Client: My target is a mannose-6-phosphate isomerase type II C-terminal domain-containing protein from an unclassified Pseudomonas: MANEFFHAASTAPQGLCQHTWGTSLALEESPRHCLVKVTIAPGQGLPAHYHQHRSKRLLVLSGILHVDIDGQVHRLRAGEGLGVALEQVHAMNNPSVAPVQFYEIQSGDYFGAEDVTFV

The starting design is a 66-residue minibinder: QKTFEDLTPQEKVRVRLIRKMFKDFASELGDDESEEMREYYKNVAKVMFRELGLDLSDEEVEELMQ

In silico complex, binder last:
Amino acid sequence: MANEFFHAASTAPQGLCQHTWGTSLALEESPRHCLVKVTIAPGQGLPAHYHQHRSKRLLVLSGILHVDIDGQVHRLRAGEGLGVALEQVHAMNNPSVAPVQFYEIQSGDYFGAEDVTFV
Amino acid sequence: QKTFEDLTPQEKVRVRLIRKMFKDFASELGDDESEEMREYYKNVAKVMFRELGLDLSDEEVEELMQ
Repeated sequence: MANEFFHAASTAPQGLCQHTWGTSLALEESPRHCLVKVTIAPGQGLPAHYHQHRSKRLLVLSGILHVDIDGQVHRLRAGEGLGVALEQVHAMNNPSVAPVQFYEIQSGDYFGAEDVTFV
Repeated sequence: QKTFEDLTPQEKVRVRLIRKMFKDFASELGDDESEEMREYYKNVAKVMFRELGLDLSDEEVEELMQ
């Protein structure tokens, strides 16, 4: 389950990860914050999960992102965003025919890929 | 050195989008938000502008974010 959504990048530049659903690219990292650019391919998404060590703020750059939090679906278009708290279950999907690109500003004490729990 | 007037139409749209995002971020800061978070937002904005091909100084980022 987890490996399907965090497939390791092969020869990608530092910070770029290739996934079955799209890509993620770490653009900036500091001790307590990380900026990641995420692209979700058309019709793809990440299933419901949460993190124990990081919170996120999502900022849509282009396309439309569907974020399911606590049974409520938030449809975010360019310029819109929302926050995801520590241990808050969320799913992210792109039901449209174009890619969605968004930034994640992650805040916390650990940003490793293994800090993911699927529900 | 680079000003808003020097941008292509597509670059202008993206700059306006980033400004809106950070104004929304700023409106979400509580009284207990640290100066470190505000400094981080300036750095993140600089990185986002660099992604657009805009190599801006901290002062230029401040000007564009107003």

How does it sit?

Consultant: Two helices lie against the target's strands. On helix 1, L17, M21 and F25 cover a patch including target L59, G79 and I105, while binder E28 pairs with target R57. On helix 2, V44, V47 and M48 gather around target L35, and E51 pairs with target K37. All structures and outcomes here are computed, with no binding measurements behind them.

Client: What does the mutation V44F do?

Consultant: Predicted affinity increases, making this candidate the running best. Valine reaches target L35 and I105; the larger ring adds target E28, E29, H33 and C34, probably filling spare room. The pose also shifts.

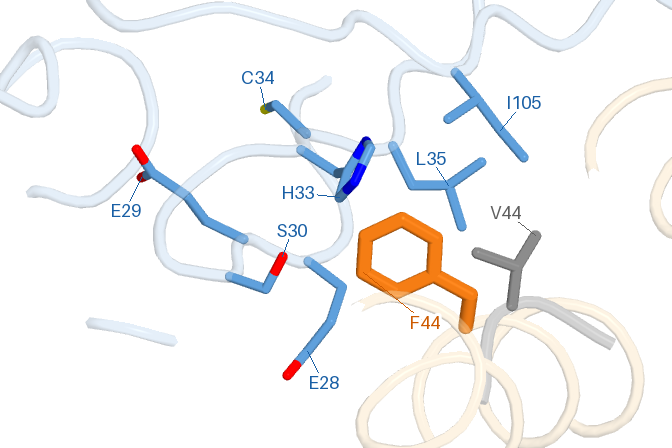
V44F near target H33, L35 and I105, with the old side chain gray, the new one orange and target residues blue. The close-ups each come from a single predicted structure, whose polar contacts are dashed; the discussion ignores those that don't recur across predictions.

Client: And F25M, on helix 1?

Consultant: It ranks about the same, so F25 stays. Methionine meets the same target residues, H33, R57 and I105, and seems an adequate substitute for the ring.

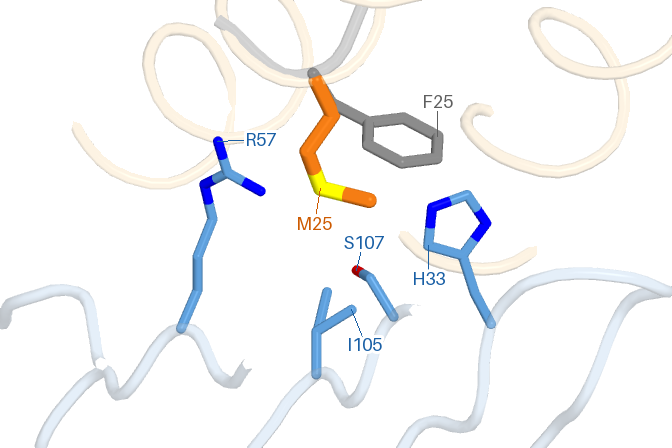
F25M beside target H33, R57 and I105.

Client: What about L17Y with M21F?

Consultant: The pair ranks better and is carried forward. Y17 extends leucine's contact with target G79 to L59 and A78. F21 keeps target L59 and I105, trading Y103 for R57 and L58. Broader rings plausibly cover the strand more fully, though this candidate cannot divide the credit.

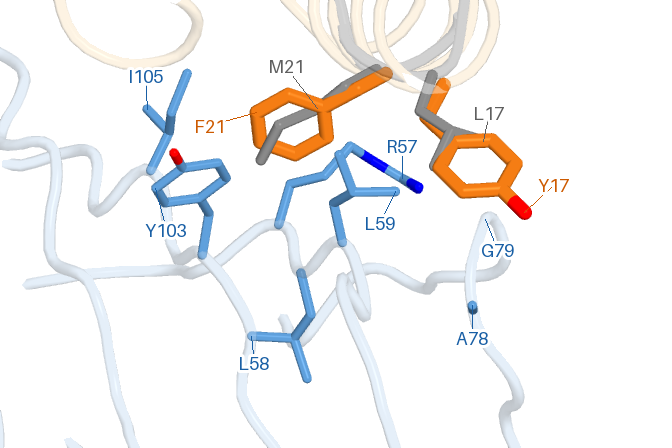
L17Y and M21F with target R57, L59, A78 and G79.

Client: How does F25S fare?

Consultant: Predicted affinity decreases, and F25 remains. Serine hydrogen-bonds to target R57, which apparently cannot repay the lost packing against target H33, R57 and I105.

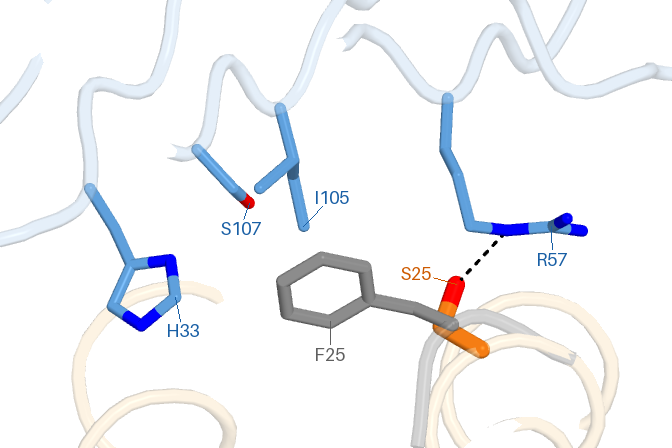
F25S near target H33, R57 and I105.

Client: And F25Q?

Consultant: The ranking is essentially unchanged, so the running best stands. Glutamine rests against target R57 but loses H33 and I105. Taken with methionine and serine, this suggests that enough length to lie along the arginine matters more than aromaticity.

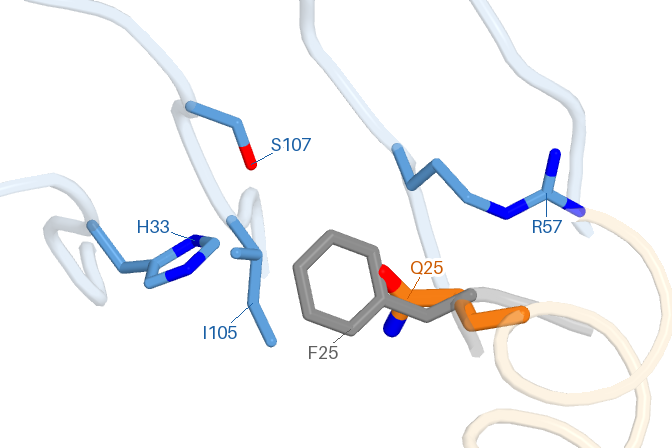
F25Q with target H33, R57 and I105.

Client: What happens with F21Y?

Consultant: Predicted affinity holds steady, and F21 stays. Tyrosine keeps the ring's contacts and adds a hydrogen bond to the target R57 backbone, perhaps offset by the cost of taking its hydroxyl out of water.

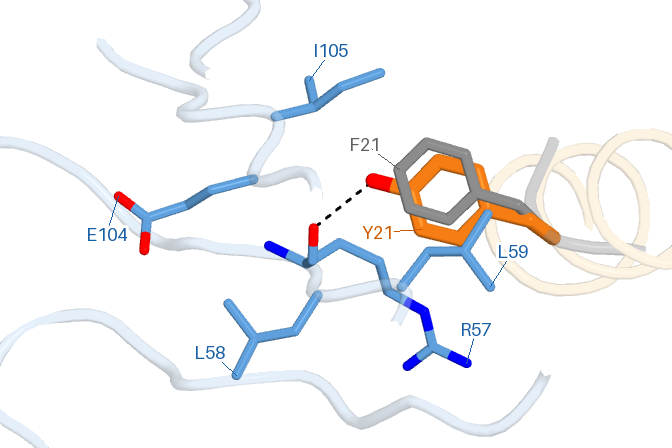
F21Y beside target R57, L58, L59 and I105.

Client: What about E33D, on helix 2?

Consultant: It ranks level and is set aside. Glutamate only grazes target R32 and H33, and aspartate has no lasting contact, so there seems little to lose.

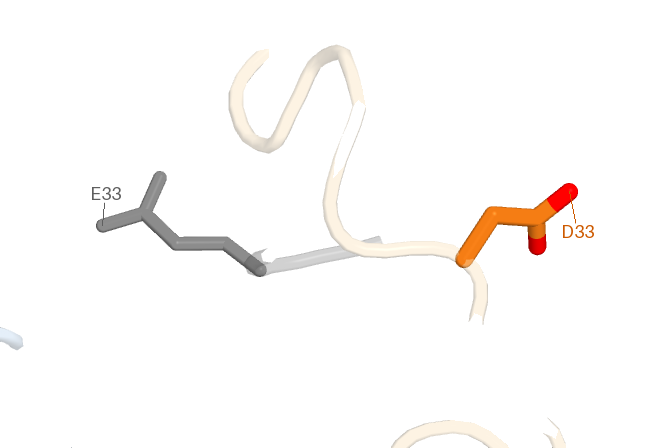
E33D, with no target residue close enough to draw.

Client: And E36Q?

Consultant: Predicted binding is much the same, so E36 stays. Glutamate touches target P31 and R32 and hydrogen-bonds to H33 and the R32 backbone. Glutamine holds none of these, suggesting that they contribute little.

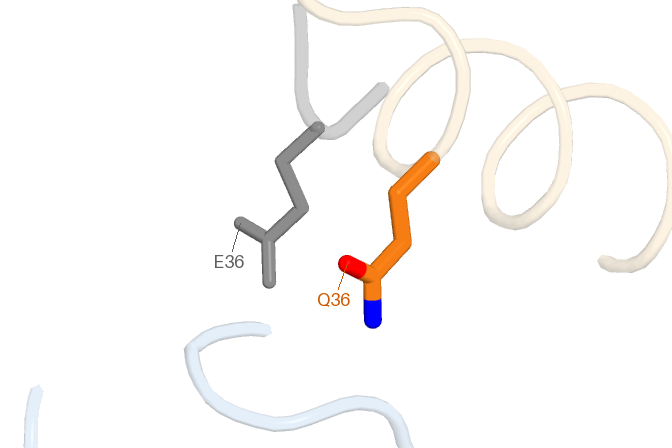
E36Q, with no target residue in drawing range.

Client: What does M48Y do?

Consultant: It ranks far worse and is dropped. Methionine lies against target L35 and Y103, whereas tyrosine keeps only Y103 and loses a backbone hydrogen bond to it. A rigid ring may not fit where the flexible chain does.

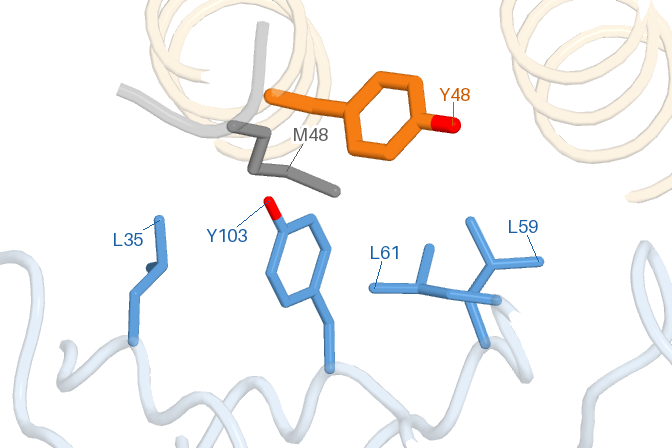
M48Y near target L35 and Y103.

Client: How about F21V with F25L?

Consultant: Together they are predicted to weaken binding greatly, so both phenylalanines stay. Position 21 loses target L58 and L59, position 25 loses target I105, and binder Y17 leaves target A78 and G79. Shrinking both probably leaves the patch underfilled, though neither mutation is isolated.

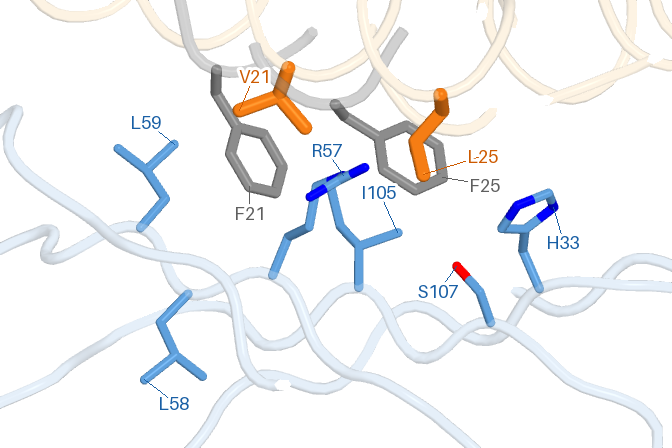
F21V and F25L with target R57, L58, L59 and I105.

Client: And V47A?

Consultant: This candidate ranks better and becomes the running best. Valine sits against target L27, E28 and L35, which alanine only brushes. Meanwhile, binder R14 gains contact with target L61. Less bulk may let the helices settle, but the contacts don't clearly explain the gain.

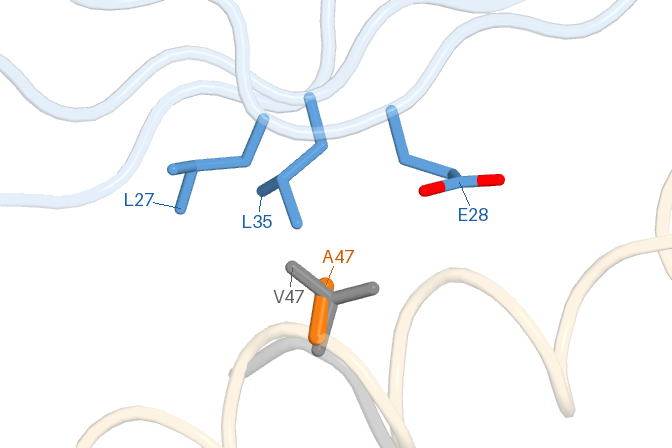
V47A opposite target L27, E28 and L35.

Client: What about Y17L?

Consultant: Predicted affinity decreases, so Y17 is kept. Returning to leucine preserves target G79 but gives up L59 and A78. This isolates a benefit from tyrosine, probably its longer reach.

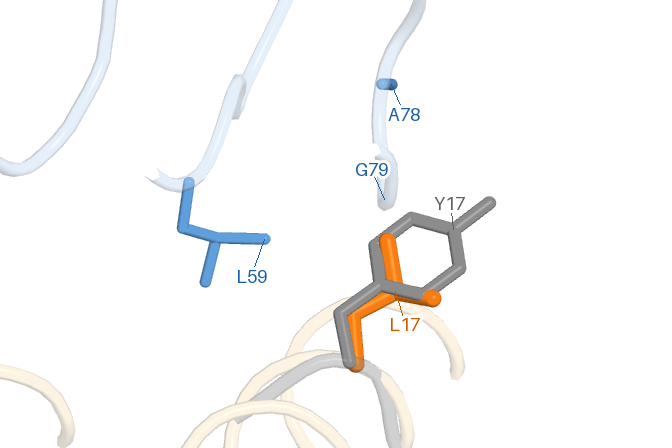
Y17L beside target L59, A78 and G79.

Client: How does F44Y rank?

Consultant: Worse, and F44 stays. Tyrosine hydrogen-bonds to target S30 and the H33 backbone, but loses target E29 and I105. Satisfying the hydroxyl may pull the ring from its nonpolar seat.

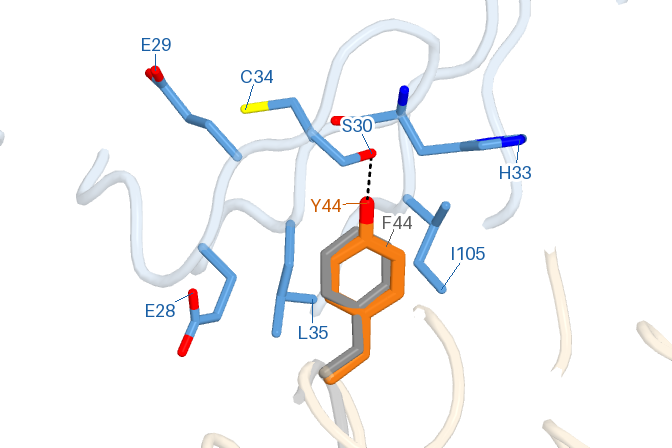
F44Y among target S30, H33, L35 and I105.

Client: And Y40R with E51N?

Consultant: The ranking hardly moves, and neither is adopted. Tyrosine touches target S30 and P31, while arginine hydrogen-bonds to target S30 and H33. N51 replaces the salt bridge to target K37 with a hydrogen bond and still bonds to target Y103. These polar arrangements may be comparable, or their effects may cancel.

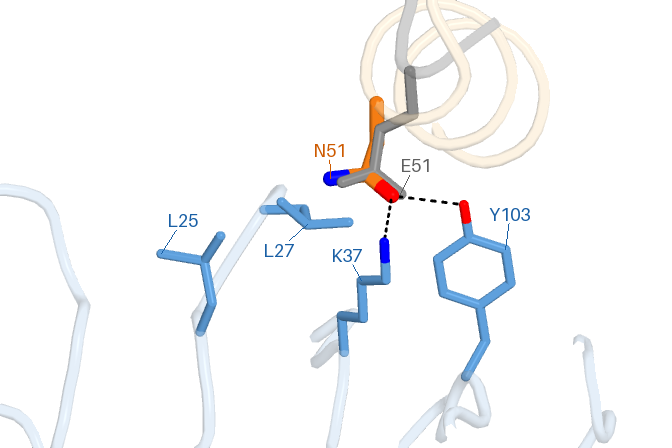
E51N near target L27, K37 and Y103.

Client: What about E36L with F44L?

Consultant: Predicted affinity is similar, leaving the running best in place. L36 gives up glutamate's polar links to target S30, R32 and H33. L44 loses target E29 and L35 but, unlike tyrosine, keeps I105, which may explain the tolerance.

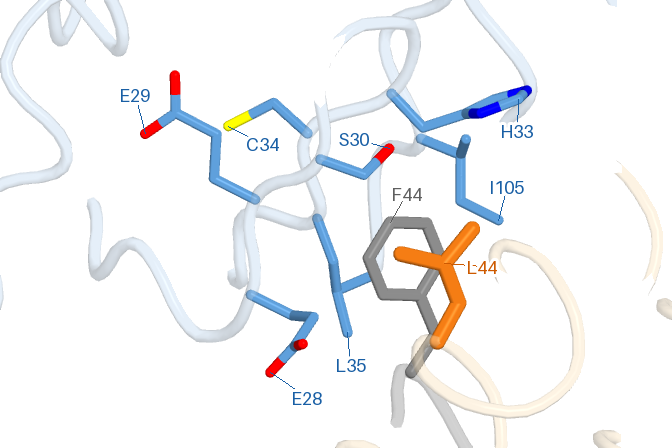
F44L with target E28, H33, L35 and I105.

Client: And E33P with N43V?

Consultant: They rank about even with the running best and are left out. Proline makes no stable contact where glutamate makes hardly any, and valine touches target E28 just as asparagine does.

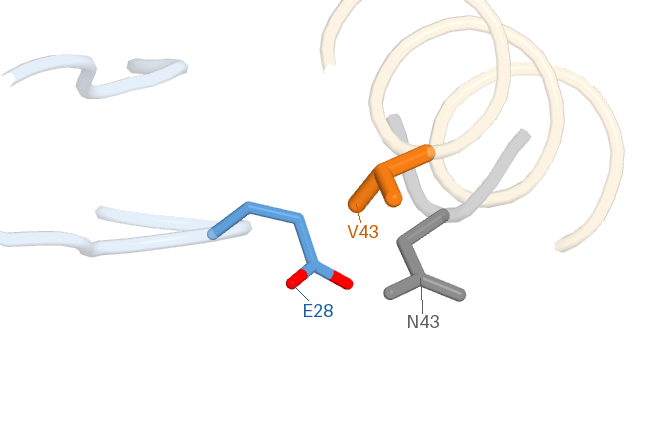
N43V beside target E28.

Client: What do binder E28Y and M48F do together?

Consultant: Predicted affinity decreases sharply, and both are discarded. Y28 forfeits the salt bridge to target R57, and F48 keeps target Y103 but loses L35. That echoes M48Y, although either mutation could be responsible.

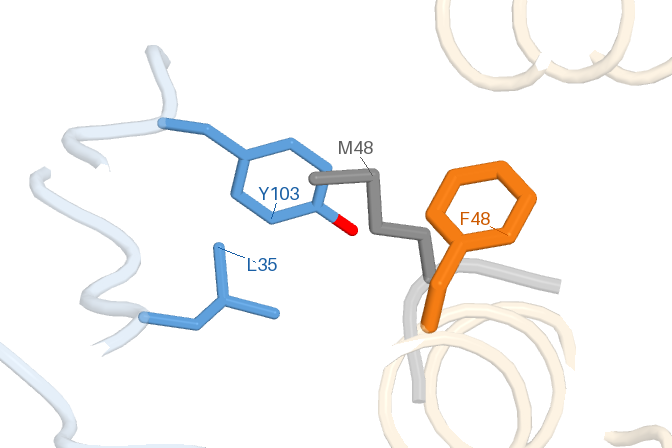
M48F near target L35 and Y103.

Client: How about E33F?

Consultant: It makes no real difference to the ranking, so E33 stays. Glutamate's faint contact with target R32 and H33 goes, and the ring finds no steady partner, probably because it is too far away.

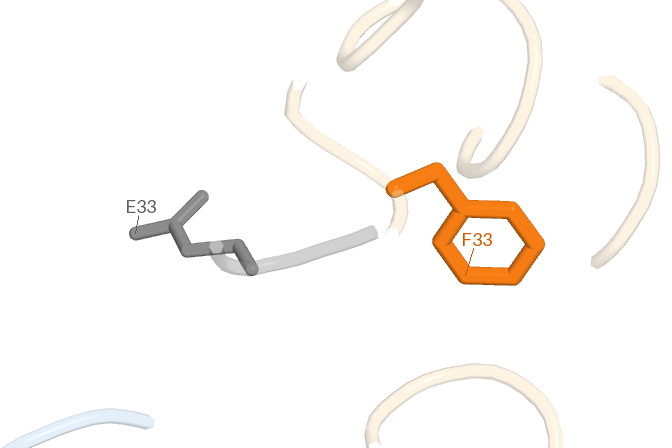
E33F, with no target residue near enough to show.

Client: And N43K?

Consultant: It is predicted to strengthen binding and joins the running best. Lysine keeps asparagine's contact with target E28, adding a salt bridge to it and a hydrogen bond to the target E29 backbone. Its charge and reach plausibly supply what asparagine and valine lack.

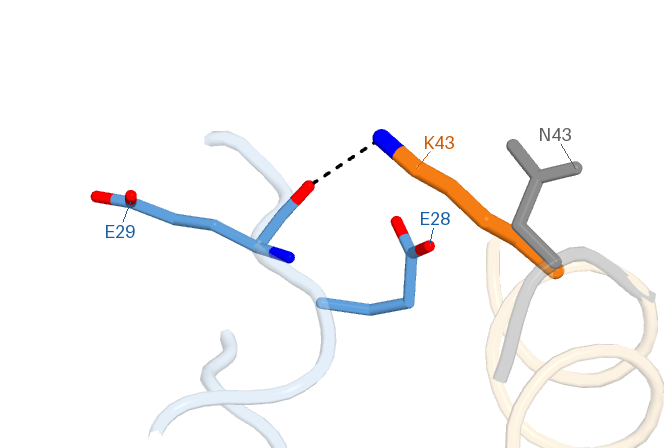
N43K with target E28 and E29.

Client: Which design is best overall?

Consultant: The one carrying L17Y, M21F, N43K, V44F and V47A: QKTFEDLTPQEKVRVRYIRKFFKDFASELGDDESEEMREYYKKFAKAMFRELGLDLSDEEVEELMQ

It ranks far better than the start, and its interface is predicted with confidence.

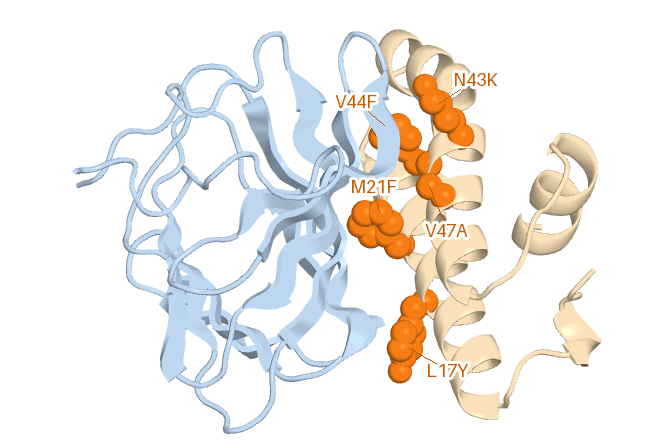
The final complex, with the target pale blue, the binder pale orange and mutated side chains as orange spheres.

Client: So what does this target want from a binder?

Consultant: The predictions favor broad nonpolar coverage of target L35, L59 and I105. On helix 1, that means tyrosine at 17, an aromatic ring at 21, and phenylalanine, methionine or glutamine at 25. On helix 2, they favor phenylalanine at 44, where leucine may also serve, a small alanine at 47 and a flexible methionine at 48.

Around that core, they favor lysine at 43 facing target E28. Binder E28 and E51 pair with target R57 and K37, though their separate worth is unresolved, and positions 33 and 36 tolerate change. The predictions argue against rings at 48, tyrosine at 44, serine at 25, and shrinking 21 and 25 together.